# Designing a minibinder for an Agenet domain-containing protein

The target is an Agenet domain-containing protein from the plant subfamily Asteroideae, possibly just one domain of it. Its binding site combines acidic loops with aromatic and other nonpolar side chains.

Target sequence: MLNPSFYTQTRVSILIITGGSKVYNKMDYKRGDKVEVVNNEEGFKGSFFPANIISKVSDNEYIVQYRTLVKDDNSGPLREVLSAKNIRPAPREIVASGFRLSESVDAYVEDGWWAAKVVGKSGSDYVVRFDNECEEKTYPLDLLRVHQDWKCKDGVWVFSGK

Starting binder, 82 residues: MRYRLEIIFPNGSVRASARSMFRAYRTIRAELLRHGDKARVIIELPDGKRAEAEVELDSSRSSFRLKILKADNGIFLLFSRQ

The binder's first helix lies against target Phe44, near the target's Glu41, Asp72 and Glu80, while its C-terminal loop reaches target Trp114 and Phe130. All structures and binding outcomes here are computed, not measured. Each round mutates the incumbent, the best binder so far, and the mutations carry forward only if the variant beats it.

## Strand 2, helix 1 and the C-terminal loop

Q: Binder Ala18 grazes target Asp72, while binder Arg81 hydrogen-bonds to the backbone of target Lys45 and Asp131 and rests on Trp114 and Glu133. Should Ala18 to Lys with Arg81 to Gln be avoided?

A: Yes, predicted binding drops sharply, and no reliable complex emerges. Glutamine may lack the reach for arginine's contacts, though the lysine could also be responsible.

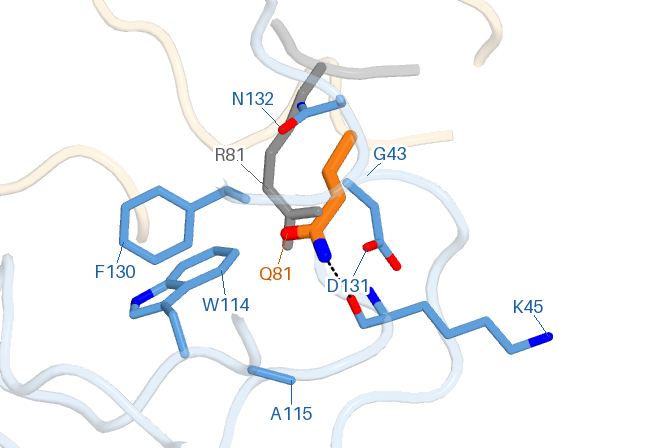
Arg81 to Gln, old side chain gray and new orange, with target residues including Lys45, Trp114 and Asp131 in blue. Throughout, dashed lines are the polar contacts of just the one model drawn; the text goes by what most predictions agree on, which may be fewer bonds.

Q: Binder Arg23 forms a salt bridge with target Asp72, binder Tyr25 meets target Glu41 and Phe44, and binder Leu78 meets target Trp114 and Phe130. With Arg23 to Gln, Tyr25 to Arg and Leu78 to Ala, would binding get stronger?

A: No, it is predicted to weaken greatly, leaving the binder's placement uncertain. Disturbing the cover over two aromatic patches at once may be too costly.

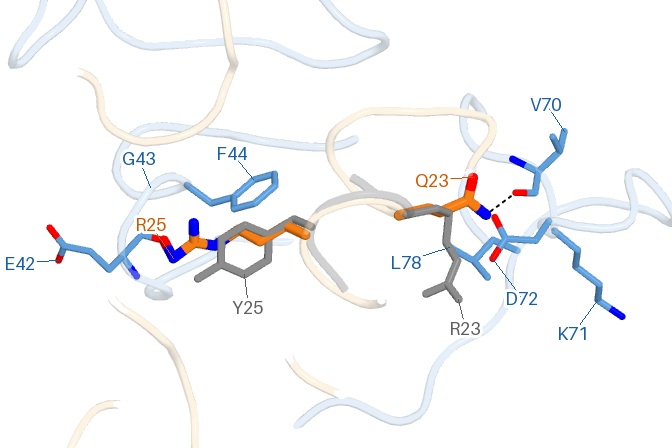
Tyr25 to Arg and Arg23 to Gln, with target Phe44, Asp72 and Leu78.

Q: Binder Ser17 brushes target Asp72, and binder Leu78 covers target Trp114 and Phe130. Ser17 to Arg with Leu78 to Val: keep or toss, binding-wise?

A: Toss; modelled binding is far worse, with no dependable docking. Valine's branching may suit this loop poorly, or the arginine may crowd the rim.

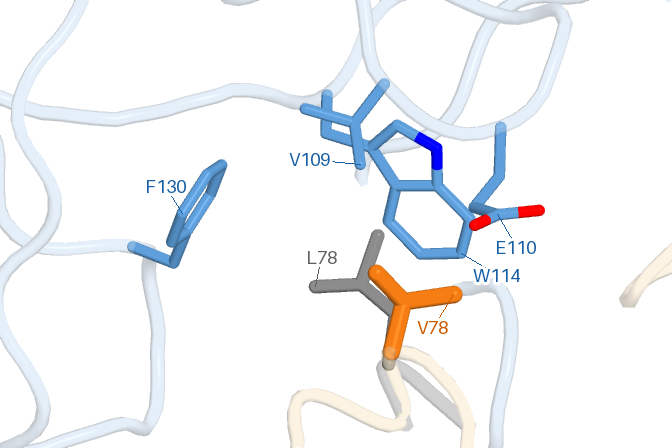
Leu78 to Val, with target Val109, Trp114 and Phe130.

## Around the target's Phe44

Q: Binder Ser20 skims target Leu69 and Asp111, binder Met21 meets target Glu110, and binder Phe22 nestles among target Phe44, Phe49, Tyr66, Leu69 and Leu78. Should I expect Ser20 to His, Met21 to Leu and Phe22 to Leu to leave binding intact, or change it?

A: Change it, for the better, in the prediction; this becomes the incumbent. His20 rests on target Leu69 and Val70, hydrogen-bonding to the Val70 backbone and Asp111. Leu21 adds target Phe44 and Trp114, while Leu22 retains only Phe44. The gains plausibly outweigh the lost aromatic packing, though no single mutation can be credited.

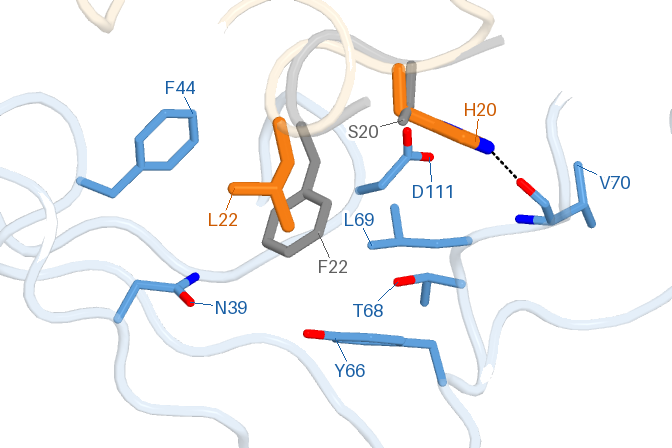
Phe22 to Leu and Ser20 to His, with target Phe44, Leu69, Val70 and Asp111.

Q: Binder Leu22 leans on target Phe44, and binder Leu77 has no lasting partner. How is the thermodynamic favourability of binding affected by Leu22 to Ile with Leu77 to Phe?

A: It is computed to go down. Ile22 keeps target Phe44 and Phe77 grazes target Asn132, but neighbouring helix residues lose target Trp114, Glu41 and Asn39. Branching near the backbone may nudge the helix.

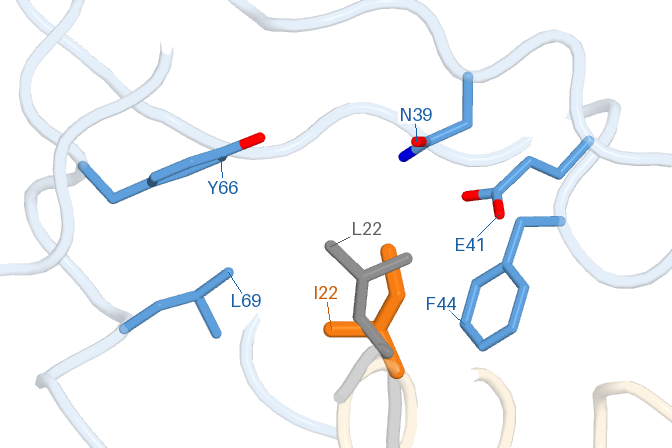
Leu22 to Ile, with target Glu41, Phe44 and Leu69.

Q: Binder Phe79 lies on target Gly43 and Phe44, and binder Arg81 now lies on target Asn132. Should Phe79 to Tyr with Arg81 to Lys be avoided?

A: Yes, predicted binding falls steeply. Tyr79 leaves target Phe44 for glancing contacts, and Lys81 finds no stable partner. Although binder Leu22 gains packing, these conservative mutations appear to unseat the loop.

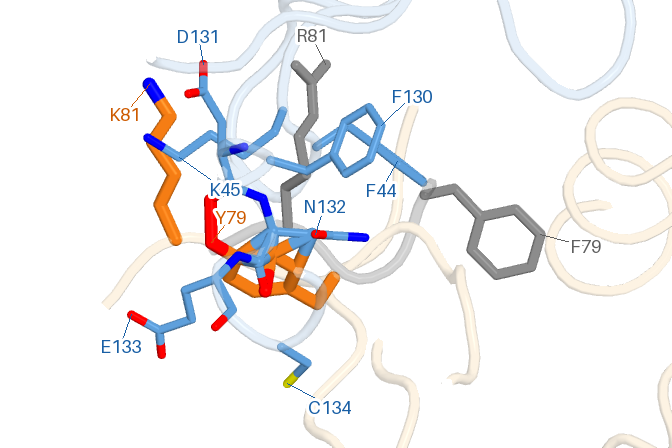
Arg81 to Lys and Phe79 to Tyr, with the old binder overlaid on the new pose near target Phe44, Asn132 and Glu133.

Q: Binder His20 hydrogen-bonds to target Val70 and Asp111, and binder Phe76 meets target Phe130 and Lys137. If the binder carried His20 to Ser and Phe76 to Pro, would binding get stronger?

A: No, it is expected to weaken greatly, and no trustworthy arrangement is found. The starting design docks with Ser20, so suspicion leans toward the lost phenyl ring, without proof.

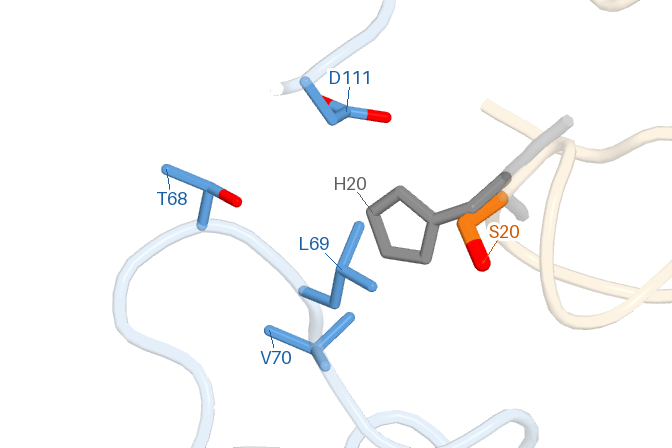
His20 to Ser, with target Leu69, Val70 and Asp111.

Q: Binder Leu22 touches target Phe44, while binder Arg26 pairs with target Glu41 and Glu80 and hydrogen-bonds to Asn39. Leu22 to Val with Arg26 to Gln: keep or toss?

A: Toss; computed binding worsens greatly. Val22 meets target Phe44 and Leu69, but Gln26 offers only a hydrogen bond to target Glu80. Removing a positive charge between carboxylates is a likely cost.

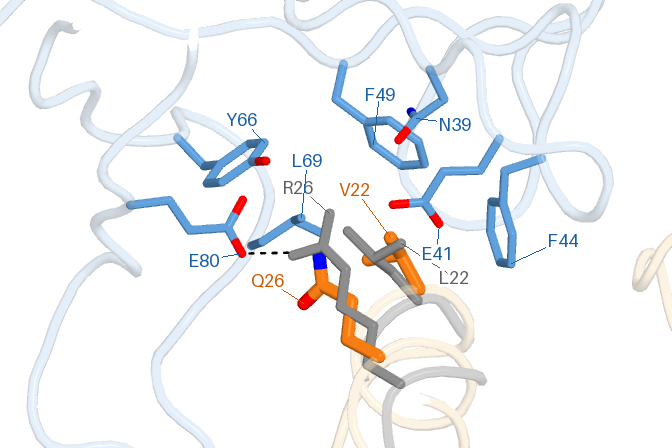
Leu22 to Val and Arg26 to Gln, with target Glu41, Phe44 and Glu80.

Q: Binder Leu21 touches target Phe44, Glu110 and Trp114, binder Arg26 bridges target Glu41 and Glu80, and binder Phe79 covers target Gly43 and Phe44. Should I expect Leu21 to Tyr, Arg26 to Ser and Phe79 to Leu to leave binding intact, or change it?

A: Change it, much for the worse, with no convincing complex predicted. Lost salt bridges and a poorer fit around target Phe44 could both contribute.

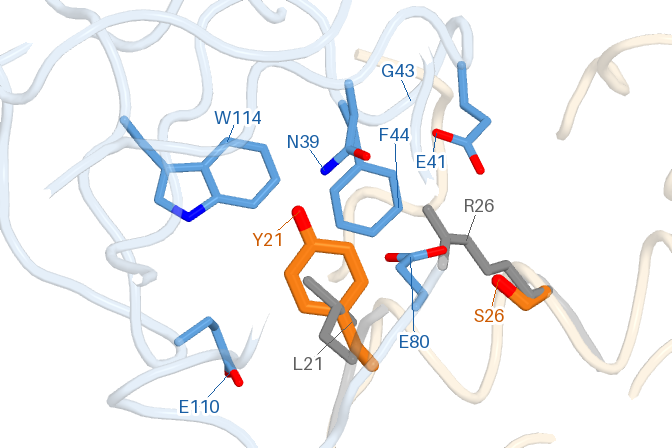
Leu21 to Tyr and Arg26 to Ser, overlaid on the earlier design's pose near target Glu41, Phe44, Glu80 and Trp114.

## The target's Trp114 patch and Asp72 loop

Q: Binder Arg23 pairs with target Asp72, and binder Leu78 contacts target Val109, Glu110, Trp114 and Phe130. How is the favourability of binding affected by Arg23 to Gln with Leu78 to Pro?

A: It is predicted to go up, giving a new incumbent. Gln23 hydrogen-bonds to the target's Val70 backbone. Pro78 sits on target Trp114, its backbone bonding to target Asn132, and binder Arg2 now pairs with target Asp72. Proline may shape the loop as alanine and valine cannot, although its effect is not isolated.

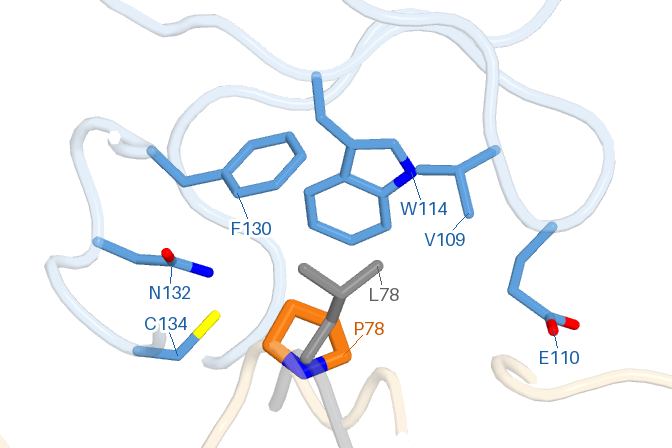
Leu78 to Pro, with target Trp114, Phe130 and Asn132.

Q: Binder Tyr3 hydrogen-bonds to target Glu110, and binder Leu77 skims target Glu135. Should Tyr3 to Leu with Leu77 to Met be avoided?

A: Yes, modelled binding drops heavily. Leu3 makes no persistent contact, and Met77 only brushes target Glu133. The missing hydroxyl probably matters, since leucine's side chain cannot hydrogen-bond.

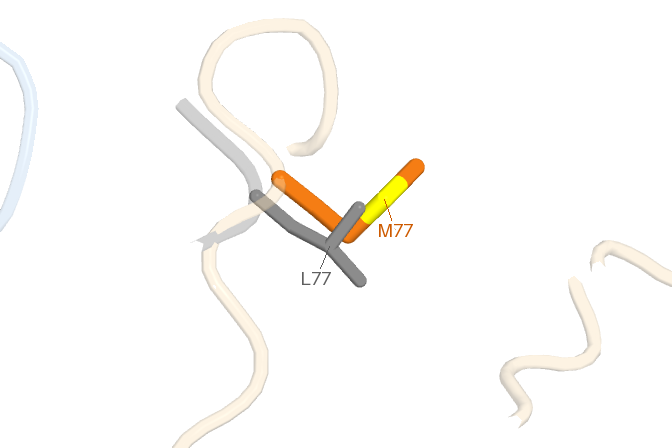
Leu77 to Met, with no target residue near enough to draw.

Q: Binder Arg19 hydrogen-bonds with target Asp72 and touches Asn74, while binder Phe76 spans target Val109, Glu110, Trp114 and Phe130. With Arg19 to Glu and Phe76 to Gln, would binding get stronger?

A: No, predicted binding is far weaker, and the binder cannot be placed reliably. Glutamate may repel the acidic loop, while glutamine probably covers the nonpolar patch poorly.

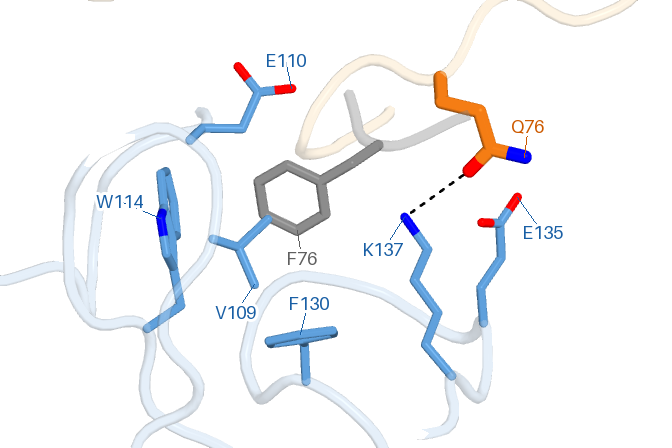
Phe76 to Gln, with target Val109, Trp114 and Phe130.

## Binder position 19 and the interface rim

Q: Binder Arg19 holds target Asp72 and Asn74, binder Leu45 lacks a steady partner, and binder Ser80 grazes target Asn132. Arg19 to Tyr, Leu45 to Tyr and Ser80 to Pro: keep or toss?

A: Toss the set; computed binding worsens. Tyr19 lies across target Val70, Asp72 and Asn74, while Tyr45 and Pro80 touch the target only lightly. Binder Arg2 loses target Asp72 and binder Leu21 loses target Phe44, but this round alone cannot assign blame.

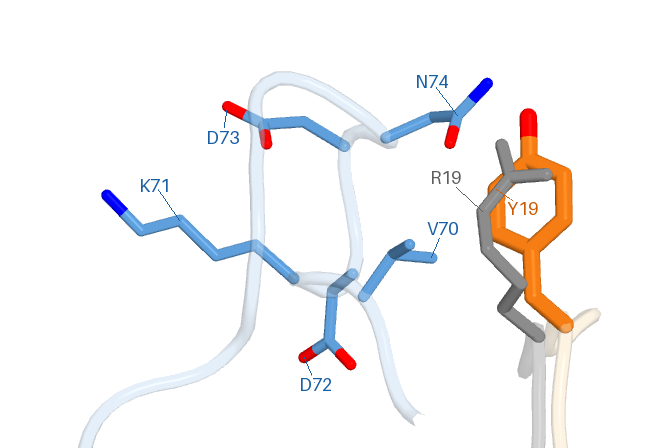
Arg19 to Tyr, with target Val70, Asp72 and Asn74.

Q: Binder Leu21 rests on target Phe44 and Glu110, and binder Gly74 brushes target Lys137. Should I expect Leu21 to Phe with Gly74 to Trp to leave binding intact, or change it?

A: Expect a large change for the worse. Phe21 trades target Glu110 for Trp114, Trp74 adds little contact, and binder Arg19 and Tyr25 lose hydrogen bonds to the target's backbone. The extra bulk may distort the fit.

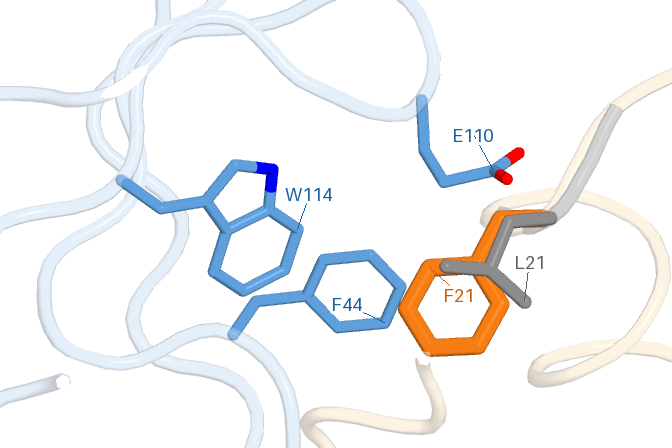
Leu21 to Phe, with target Phe44, Glu110 and Trp114.

Q: Binder Arg19 and Gln23 hydrogen-bond to the backbone of target Asp72 and Val70, respectively. How is the favourability of binding affected by Arg19 to Trp with Gln23 to Val?

A: It is predicted to fall a long way. Trp19 covers target Val70, Asp72 and Asn74, but Val23 scarcely reaches Asp72. Giving up hydrogen bonds at both positions may loosen the hold on this loop.

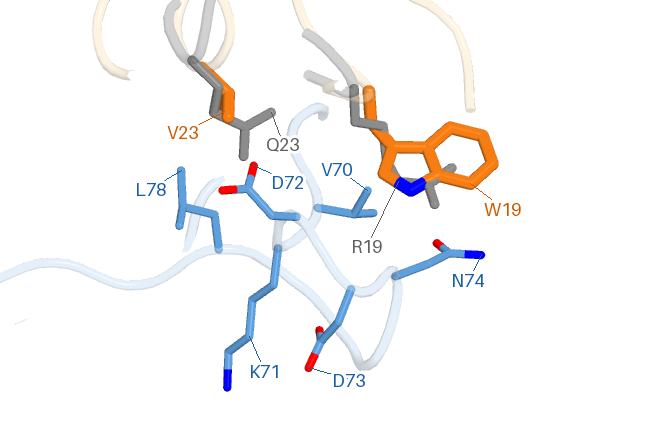
Arg19 to Trp and Gln23 to Val, with target Val70, Asp72 and Asn74.

Q: Binder Arg19 still engages target Asp72 and Asn74, and binder Leu45 has no regular contact. Should Arg19 to Tyr with Leu45 to Tyr be avoided?

A: No, the pair boosts predicted binding and yields a new incumbent. Tyr19 covers target Val70, Asp72 and Asn74, and Tyr45 skims target Glu110. Binder Leu22 gains target Glu41 and Leu69, and binder Gln23 bonds to the target's Asp72 backbone, perhaps offsetting polar contacts lost by binder Arg2 and His20. The earlier variant with both tyrosines differs only by Ser80 to Pro, which marks that proline as the liability, possibly because it constrains the loop.

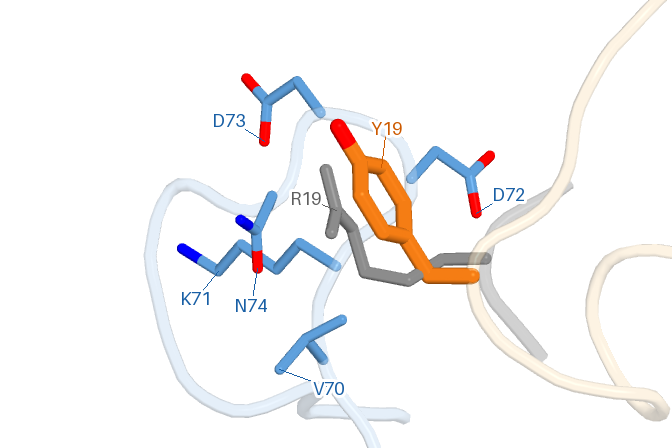
Arg19 to Tyr beside the target loop from Val70 to Asn74.

Q: Binder Gly12 and Ser13, in strand 2, have no sustained target contact. If the binder carried Gly12 to Val and Ser13 to Arg, would binding get stronger?

A: No, it is predicted to weaken instead. Neither new residue engages the target, so direct contacts do not explain this, though binder Leu22 and Gln23 lose their recent gains.

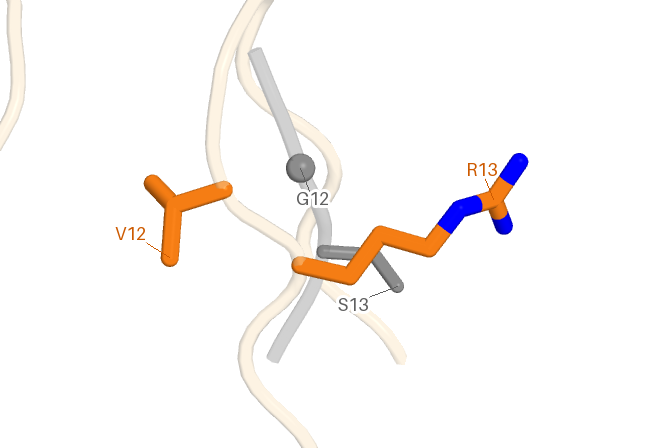
Gly12 to Val and Ser13 to Arg, with no target residue near enough to draw.

## The whole interface

The best design carries Arg19 to Tyr, Ser20 to His, Met21 to Leu, Phe22 to Leu, Arg23 to Gln, Leu45 to Tyr and Leu78 to Pro. Its interface is modelled with confidence, and its predicted binding is far better than the starting design's.

Final binder: MRYRLEIIFPNGSVRASAYHLLQAYRTIRAELLRHGDKARVIIEYPDGKRAEAEVELDSSRSSFRLKILKADNGIFLPFSRQ

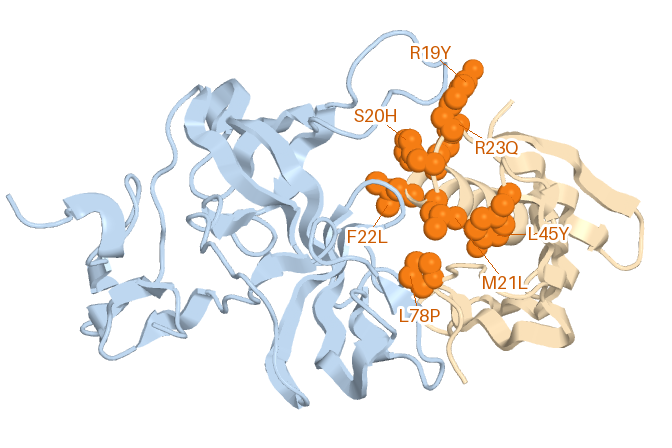
The final complex, target pale blue and binder pale orange, with side chains that differ from the start as orange spheres.

Because the mutations come in groups, most preferences at single positions are inferences. Around target Phe44, the predictions favour leucines at binder positions 21 and 22, flanked by the rings of Tyr25 and Phe79. For the target's acids, they favour positive or hydrogen-bonding partners: binder Arg26 and Arg29 at target Glu41, with Arg26 also reaching target Glu80, and binder Tyr3 at target Glu110.

Along the target's Leu69 to Asn74 loop, they favour packing from binder Tyr19 combined with hydrogen bonds from His20 and Gln23 to the target's backbone. On the target's Trp114 patch, they favour an aromatic ring at binder position 76 and proline at 78.

They disfavour combinations that remove the binder's charge at 26 or its rings at 3, 25, 76 and 79, or that introduce an aromatic at 21, a beta-branched residue at 22 or an acid at 19. Proline at binder position 80 is the one choice singled out as harmful to predicted binding.